Interviewer: The binder covers a tyrosine-rich patch of loops and helix on a thioredoxin family protein from Bacillota.

The target sequence is MKEITYFYLKGCPYCRKADVLIERLIGENPHFADIPITKIEESENPEIAESYDYYYVPCLWIGQEKLHEGAPTKEQMRKALERALEE

The starting binder, a 92-residue minibinder, is QSLRELVERLLNAQQNGTFTESMMEEAEEMMERMRRLVESGKISEEDKRKFEEHYELVQEYKAKAEADGSYEEFMANLFVLDRLILKILKKL

A model of the two together, with the target as the first chain:
Amino acid sequence: MKEITYFYLKGCPYCRKADVLIERLIGENPHFADIPITKIEESENPEIAESYDYYYVPCLWIGQEKLHEGAPTKEQMRKALERALEE
Amino acid sequence: QSLRELVERLLNAQQNGTFTESMMEEAEEMMERMRRLVESGKISEEDKRKFEEHYELVQEYKAKAEADGSYEEFMANLFVLDRLILKILKKL
């Protein structure tokens, strides 16, 4: 499985929605719990965040492959988690 | 600097159920300040397009909030717009 890099900003309503959706998805499929997710607060880590090409948070990556950017839906979060389980 | 503090204050008011019509007027004035900053800045056409695209989305949620009293999406997208302008202007 692959590691997800997850950029967020403290106080962001859509980042809170993504957190809730991911937590719910893990409850529905325990295999999602095995995915390593590195959460990076972009204002506390500007050099790291600036090395990635995105406009909106929440923003999810596997390496340099962008999985998601912006306001999330449950299906979008599920697809990102499923992508990390592949191979 | 005062833009981020204003957004945080308005977001807190929405979450606490204390959001008022006068705060909606503050938000609108803030959005106009943001637009003027983008227009006066030497920024790329792509960044201007991203700002205008999201600015229009915020206006749609503003109209919805005025019609049904539901401010959640408006405030979430106002937060996004504020972060977007900071990200764009930081390149200057």

How do they meet?

Designer: The binder's fourth helix lies across the target's Leu9 to Tyr14 stretch and its Tyr54 to Val57 loop, while the third helix flanks Tyr55 and Tyr56. All structures and outcomes here are computed, not measured.

Interviewer: Each round alters the incumbent, the best binder so far. First come methionine in place of Arg4, leucine in place of Glu46 and tyrosine in place of Phe79. Arg4 and Glu46 graze the target's Leu9 and Tyr55 respectively; Phe79 rests on its Leu9, Gly11, Cys12 and Pro13. Is predicted binding worse or better?

Designer: Far worse, with no reliable placement of the binder. An added hydroxyl might crowd Phe79's niche, but the three substitutions cannot be separated here.

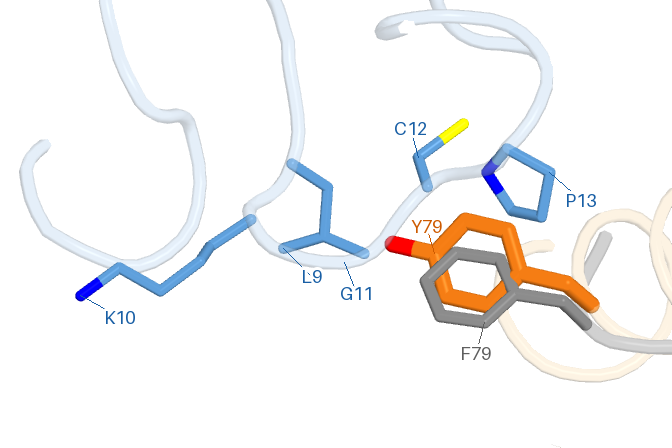
Tyrosine in place of Phe79, overlaid on the earlier pose near target Leu9 to Pro13, with the old side chain gray, the new orange and the target blue. Each close-up shows one of several predicted models, with close polar atoms joined by dashes; the text counts only contacts that most of the models share.

Interviewer: Binder Leu84 sits against the target's Tyr55 and Tyr56. True or false: methionine in place of Leu84 would cost binding.

Designer: True, the predicted loss is large, and no dependable pose emerges. Both residues are hydrophobic, so leucine's compact, branched shape may be what suits these rings.

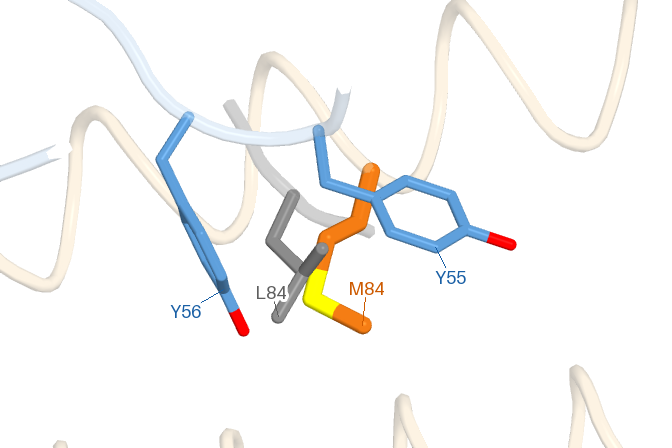
Methionine in place of Leu84, beside target Tyr55 and Tyr56.

Interviewer: Is it correct that tryptophan in place of Glu46, which only brushes the target's Tyr55, outperforms the incumbent?

Designer: Incorrect; it is predicted to fall far short. Tryptophan packs against Tyr55 and binder Lys91 gains a hydrogen bond to it, but binder Asp47 loses its packing there. The bulky ring may displace a more useful contact.

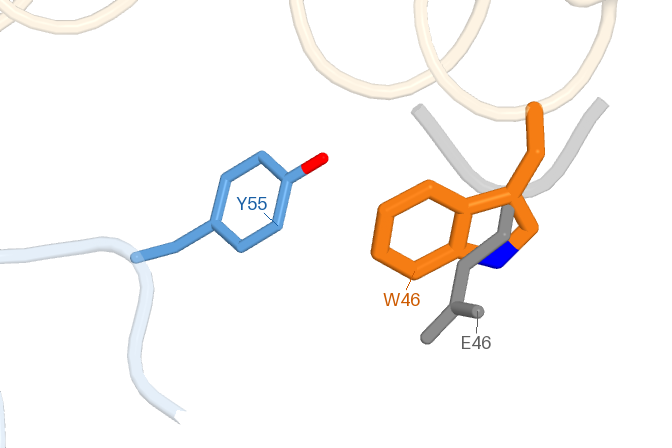
Tryptophan in place of Glu46, beside target Tyr55.

Interviewer: With the smaller threonine in place of Glu46, at that same edge, is binding worse or better?

Designer: Worse, as modelled. Threonine also just grazes the target's Tyr55, so contacts don't explain it. Glutamate's charge or greater helix propensity may matter.

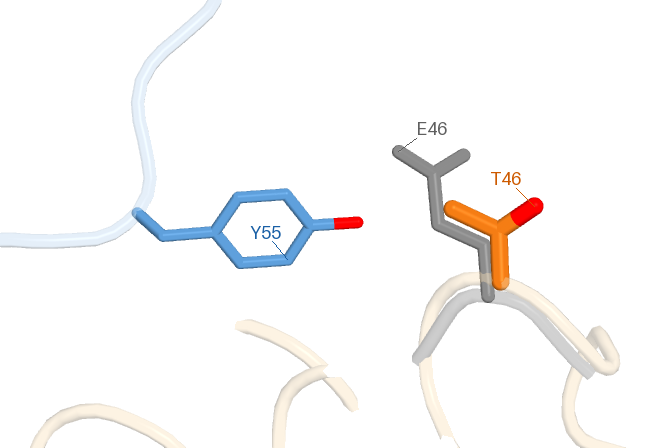
Threonine in place of Glu46, beside target Tyr55.

Interviewer: Next, methionine in place of Arg4 and leucine in place of both Glu46 and Asp47. The first two touch the target lightly, while Asp47 packs against its Tyr55 and hydrogen-bonds to it. True or false: this costs binding.

Designer: True, predicted binding falls sharply and the pose is uncertain. Leucine cannot make Asp47's hydrogen bond, though the other substitutions may contribute.

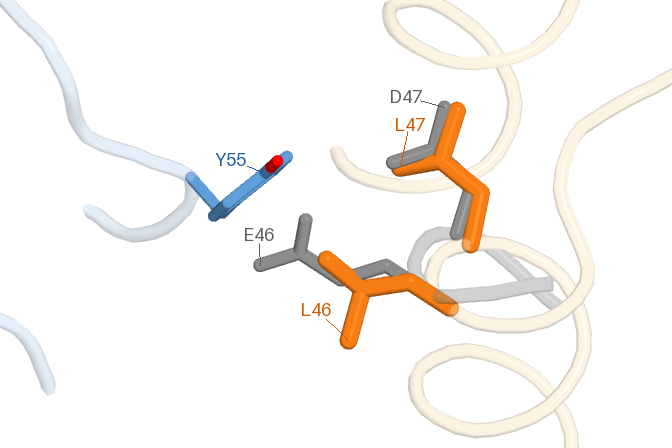
Leucine in place of both Asp47 and Glu46, near target Tyr55.

Interviewer: Glu66, on the binder's third helix, has no steady target contact. Does alanine in place of Glu66 outperform the incumbent?

Designer: No, it is predicted to do far worse, without a trustworthy pose. The interface contacts offer no explanation.

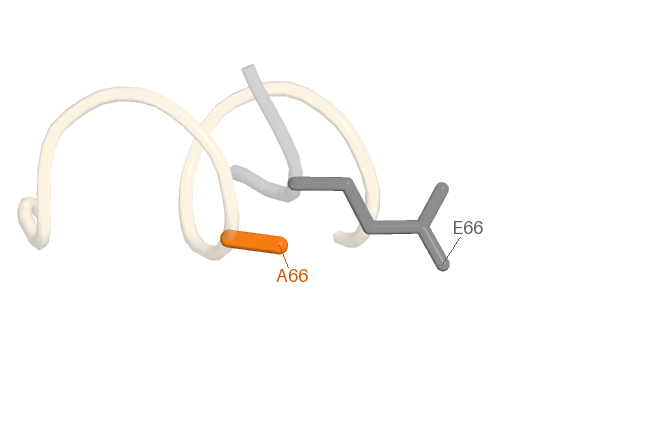
Alanine in place of Glu66, with no target residue close enough to draw.

Interviewer: Take methionine in place of Arg4 alone, where the first helix skims the target's Leu9. Worse or better?

Designer: Far worse in the prediction. Methionine makes no steady contact, and binder Leu11 leaves the target's Pro13. Arginine may help position this helix, and its loss could have hurt both earlier combinations.

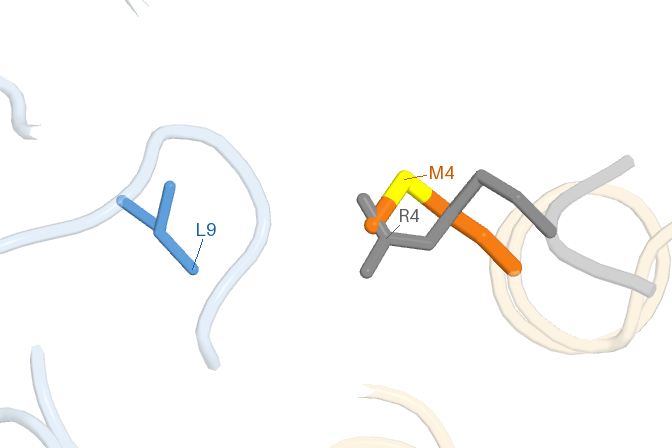
Methionine in place of Arg4, near target Leu9.

Interviewer: Now tyrosine in place of both Glu73 and Leu84, and asparagine in place of Lys90. Glu73 hydrogen-bonds to the target's Tyr14, Leu84 contacts its Tyr55 and Tyr56, and Lys90 forms a salt bridge with its Glu50. True or false: binding suffers.

Designer: True, heavily so in the model, and the binder finds no convincing position. Losing two charged partners or crowding the target's tyrosines could each be responsible.

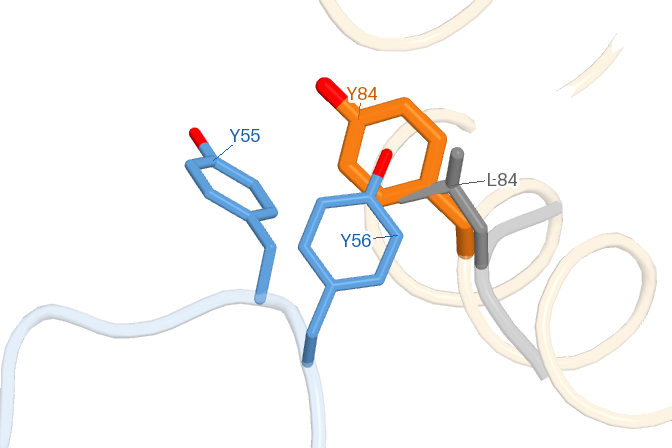
Tyrosine in place of Leu84, beside target Tyr55 and Tyr56.

Interviewer: Binder Lys50 lies against the target's Tyr55. Is it correct that histidine in place of Lys50 outperforms the incumbent?

Designer: Correct; it is predicted to bind better and becomes the incumbent. His50 keeps the Tyr55 packing and adds a backbone hydrogen bond with target Tyr56, while binder Glu46 now packs against Tyr55 too. A compact, polar ring may fit between these tyrosines better than flexible lysine.

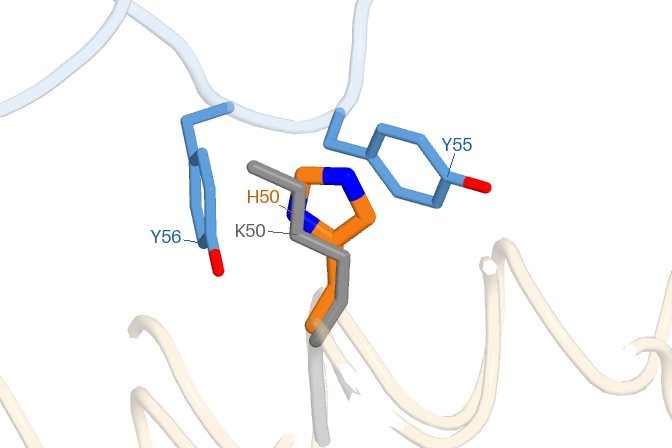
Histidine in place of Lys50, beside target Tyr55 and Tyr56.

Interviewer: From that design, take valine in place of His50, methionine in place of Glu73 and glutamate in place of Leu84. His50 and Leu84 contact the target's Tyr55 and Tyr56; Glu73 bonds to its Tyr14. Worse or better?

Designer: The prediction is far worse, with no reliable pose. Burying a charge at position 84 is plausibly costly, but two polar side chains also disappear.

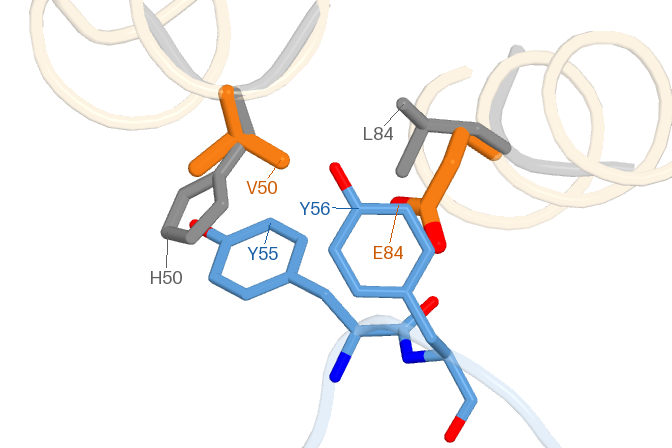
Glutamate in place of Leu84 and valine in place of His50, overlaid on the earlier pose near target Tyr55 and Tyr56.

Interviewer: True or false: isoleucine in place of Glu73, the hydrogen-bond partner of the target's Tyr14, would cost binding.

Designer: True, modelled binding weakens. Isoleucine only brushes Tyr14 and cannot accept a hydrogen bond from its hydroxyl, which likely explains the decline.

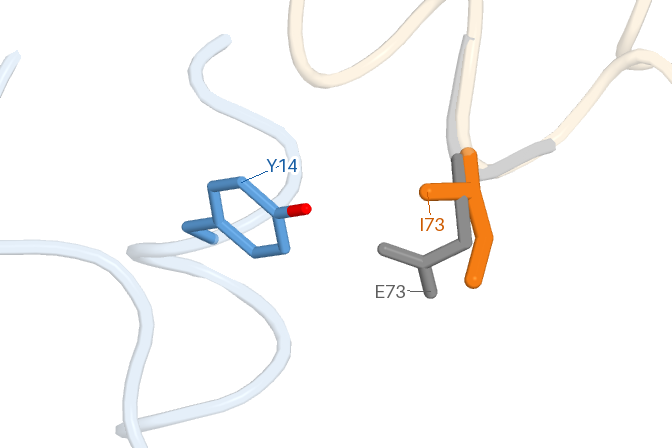
Isoleucine in place of Glu73, near target Tyr14.

Interviewer: Consider isoleucine in place of Ala76, methionine in place of Phe79 and glutamine in place of Arg83. On the target, Ala76 touches Pro13 and Tyr14, and Phe79 covers Leu9 and Gly11 to Pro13. Arg83 contacts Leu9, Tyr56 and Val57, pairs with Glu42 and hydrogen-bonds to Tyr55's backbone. Does this outperform the incumbent?

Designer: No, it is predicted to trail badly, and its placement is unresolved. Added bulk, a lost ring and a lost charge are all possible causes.

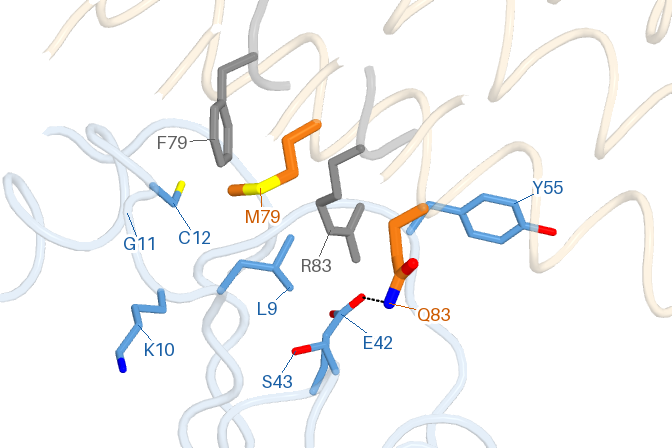
Glutamine in place of Arg83 and methionine in place of Phe79, near target Leu9 to Cys12, Glu42 and Tyr55.

Interviewer: Binder Glu46 now rests against the target's Tyr55. Is binding worse or better with just leucine in place of Glu46?

Designer: Far worse, by prediction, with no settled pose. Tryptophan, threonine and leucine all lose ground, suggesting this edge prefers a flexible, charged side chain.

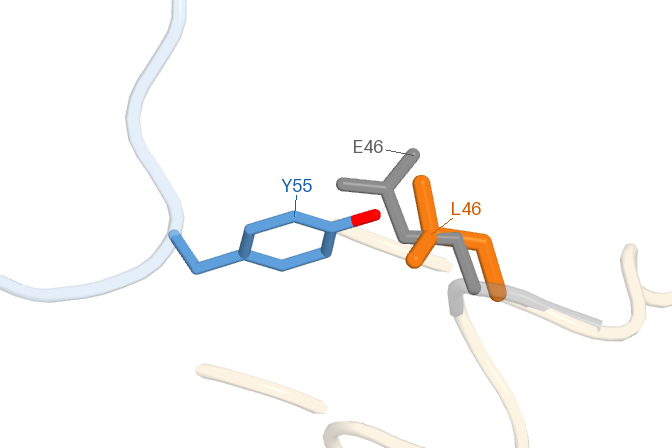
Leucine in place of Glu46, overlaid on the earlier pose beside target Tyr55.

Interviewer: True or false: isoleucine in place of Arg83 alone, which links the target's Leu9, Glu42 and Tyr55 to Val57, would cost binding.

Designer: True, a large loss is predicted. Isoleucine keeps only the Leu9 contact. Binder Lys87 takes over the Glu42 salt bridge and the bond to Tyr55's backbone, but apparently cannot replace arginine's combination of packing and polar contacts.

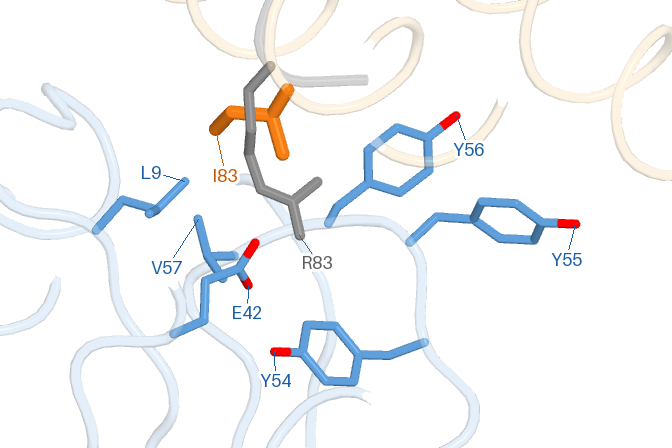
Isoleucine in place of Arg83, among target Leu9, Glu42 and Tyr54 to Val57.

Interviewer: Next, tyrosine in place of both His50 and Phe79, and valine in place of Lys87. On the target, His50 meets Tyr55 and Tyr56, Phe79 covers the Leu9 to Pro13 stretch, and Lys87 packs against Tyr55 and bonds to Tyr54's backbone. Does this outperform the incumbent?

Designer: No, its computed binding is far poorer and its pose doubtful. The larger rings may not fit, and valine cannot make lysine's hydrogen bond; none is tested alone.

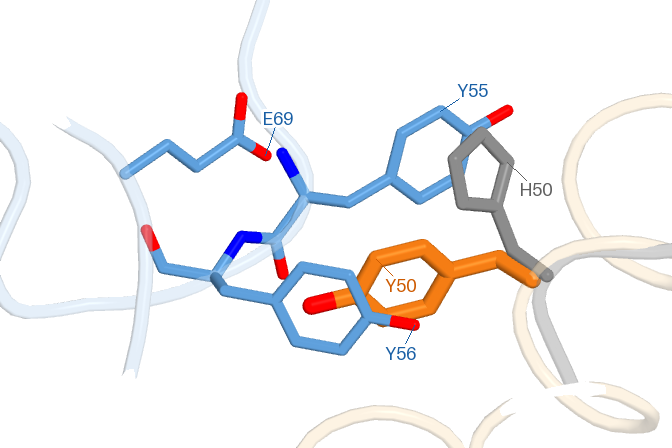
Tyrosine in place of His50, overlaid on the earlier pose near target Tyr55, Tyr56 and Glu69.

Interviewer: What about methionine in place of Glu46, phenylalanine in place of His50 and arginine in place of Ala76? The first two contact the target's Tyr55, His50 also its Tyr56, and Ala76 its Pro13 and Tyr14. Worse or better?

Designer: Far worse in the model, with no credible pose. Arginine may overfill alanine's space, or the third helix may miss its polar groups.

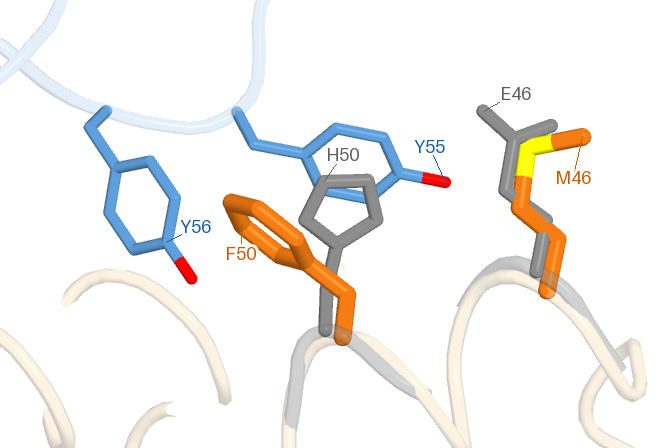
Phenylalanine in place of His50 and methionine in place of Glu46, overlaid on the earlier pose near target Tyr55 and Tyr56.

Interviewer: True or false: proline in place of Glu73, which bonds to the target's Tyr14, would cost binding.

Designer: True, the predicted drop is steep. Proline has no steady target contact. Like isoleucine it lacks the hydrogen bond, and it may also distort the fourth helix.

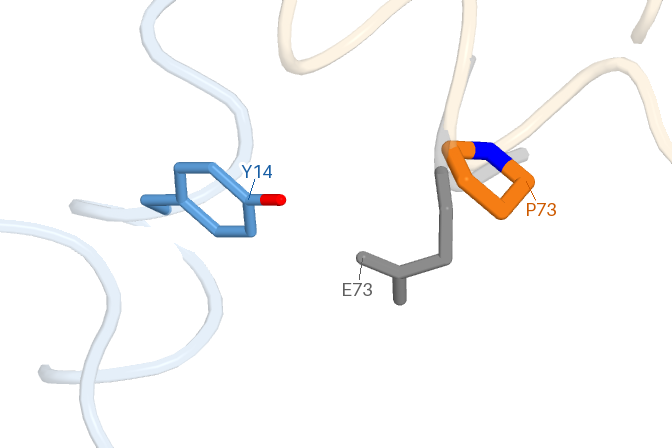
Proline in place of Glu73, near target Tyr14.

Interviewer: Take alanine in place of Val7, lysine in place of Glu60 and threonine in place of Asp82. None of those three steadily touches the target. Does this outperform the incumbent?

Designer: Yes, by a wide predicted margin, making it the incumbent. The new residues make no steady target contact either. However, binder Gln15 gains a hydrogen bond to the backbone of target Lys10, and His50 packs against and hydrogen-bonds to target Tyr56, while binder Leu11 leaves target Pro13. Altered helix packing or reduced negative charge may help, but no single substitution can be credited.

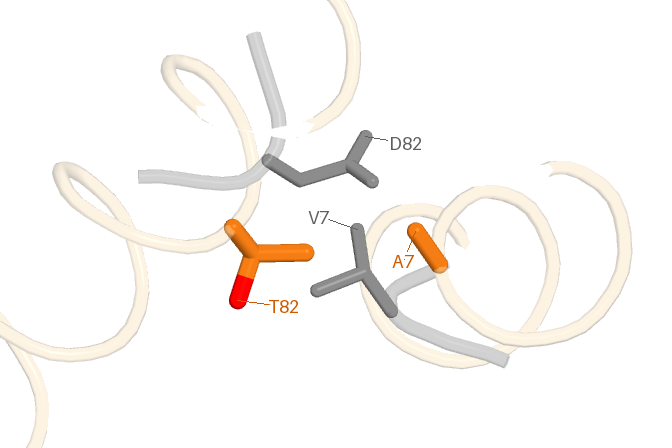
Alanine in place of Val7 and threonine in place of Asp82, with the old binder overlaid on the new pose and no target residue close enough to draw.

Interviewer: Which design is best overall?

Designer: That one, carrying Ala7, His50, Lys60 and Thr82. It has a confidently modelled interface and is predicted to bind far better than the start.

Its sequence is QSLRELAERLLNAQQNGTFTESMMEEAEEMMERMRRLVESGKISEEDKRHFEEHYELVQKYKAKAEADGSYEEFMANLFVLTRLILKILKKL

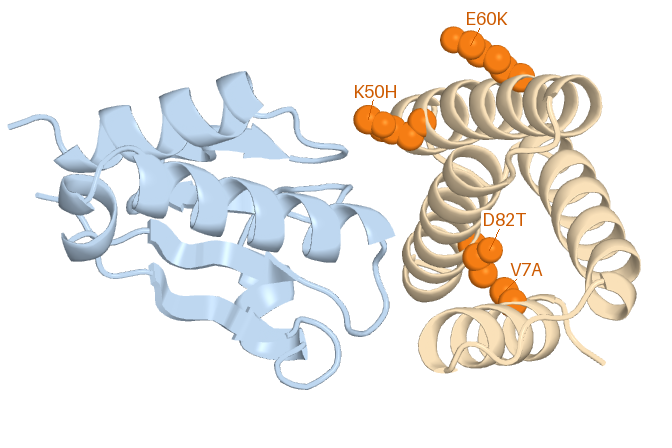
The final complex, with the target pale blue, the binder pale orange and side chains differing from the start as orange spheres.

Interviewer: What does this target want from a binder?

Designer: The predictions favor close packing edged with polar contacts. On the binder, Arg83 reaches target Glu42 and the Tyr55 backbone, while branched Leu84 rests on target Tyr55 and Tyr56. Binder Glu46, Asp47, His50, His54 and Lys87 surround those tyrosines with charged or hydrogen-bonding groups.

The best model also keeps aromatic Phe79, small Ala76, Val80 and polar Asn77 and Gln15 against the target's Leu9 to Tyr14 stretch, although none is tested alone.

The predictions argue against hydrophobic replacements at binder positions 46, 73 and 83, or methionine at 84. They also favor keeping Arg4, Glu66 and Glu73, though none is among the final interface's steady contacts.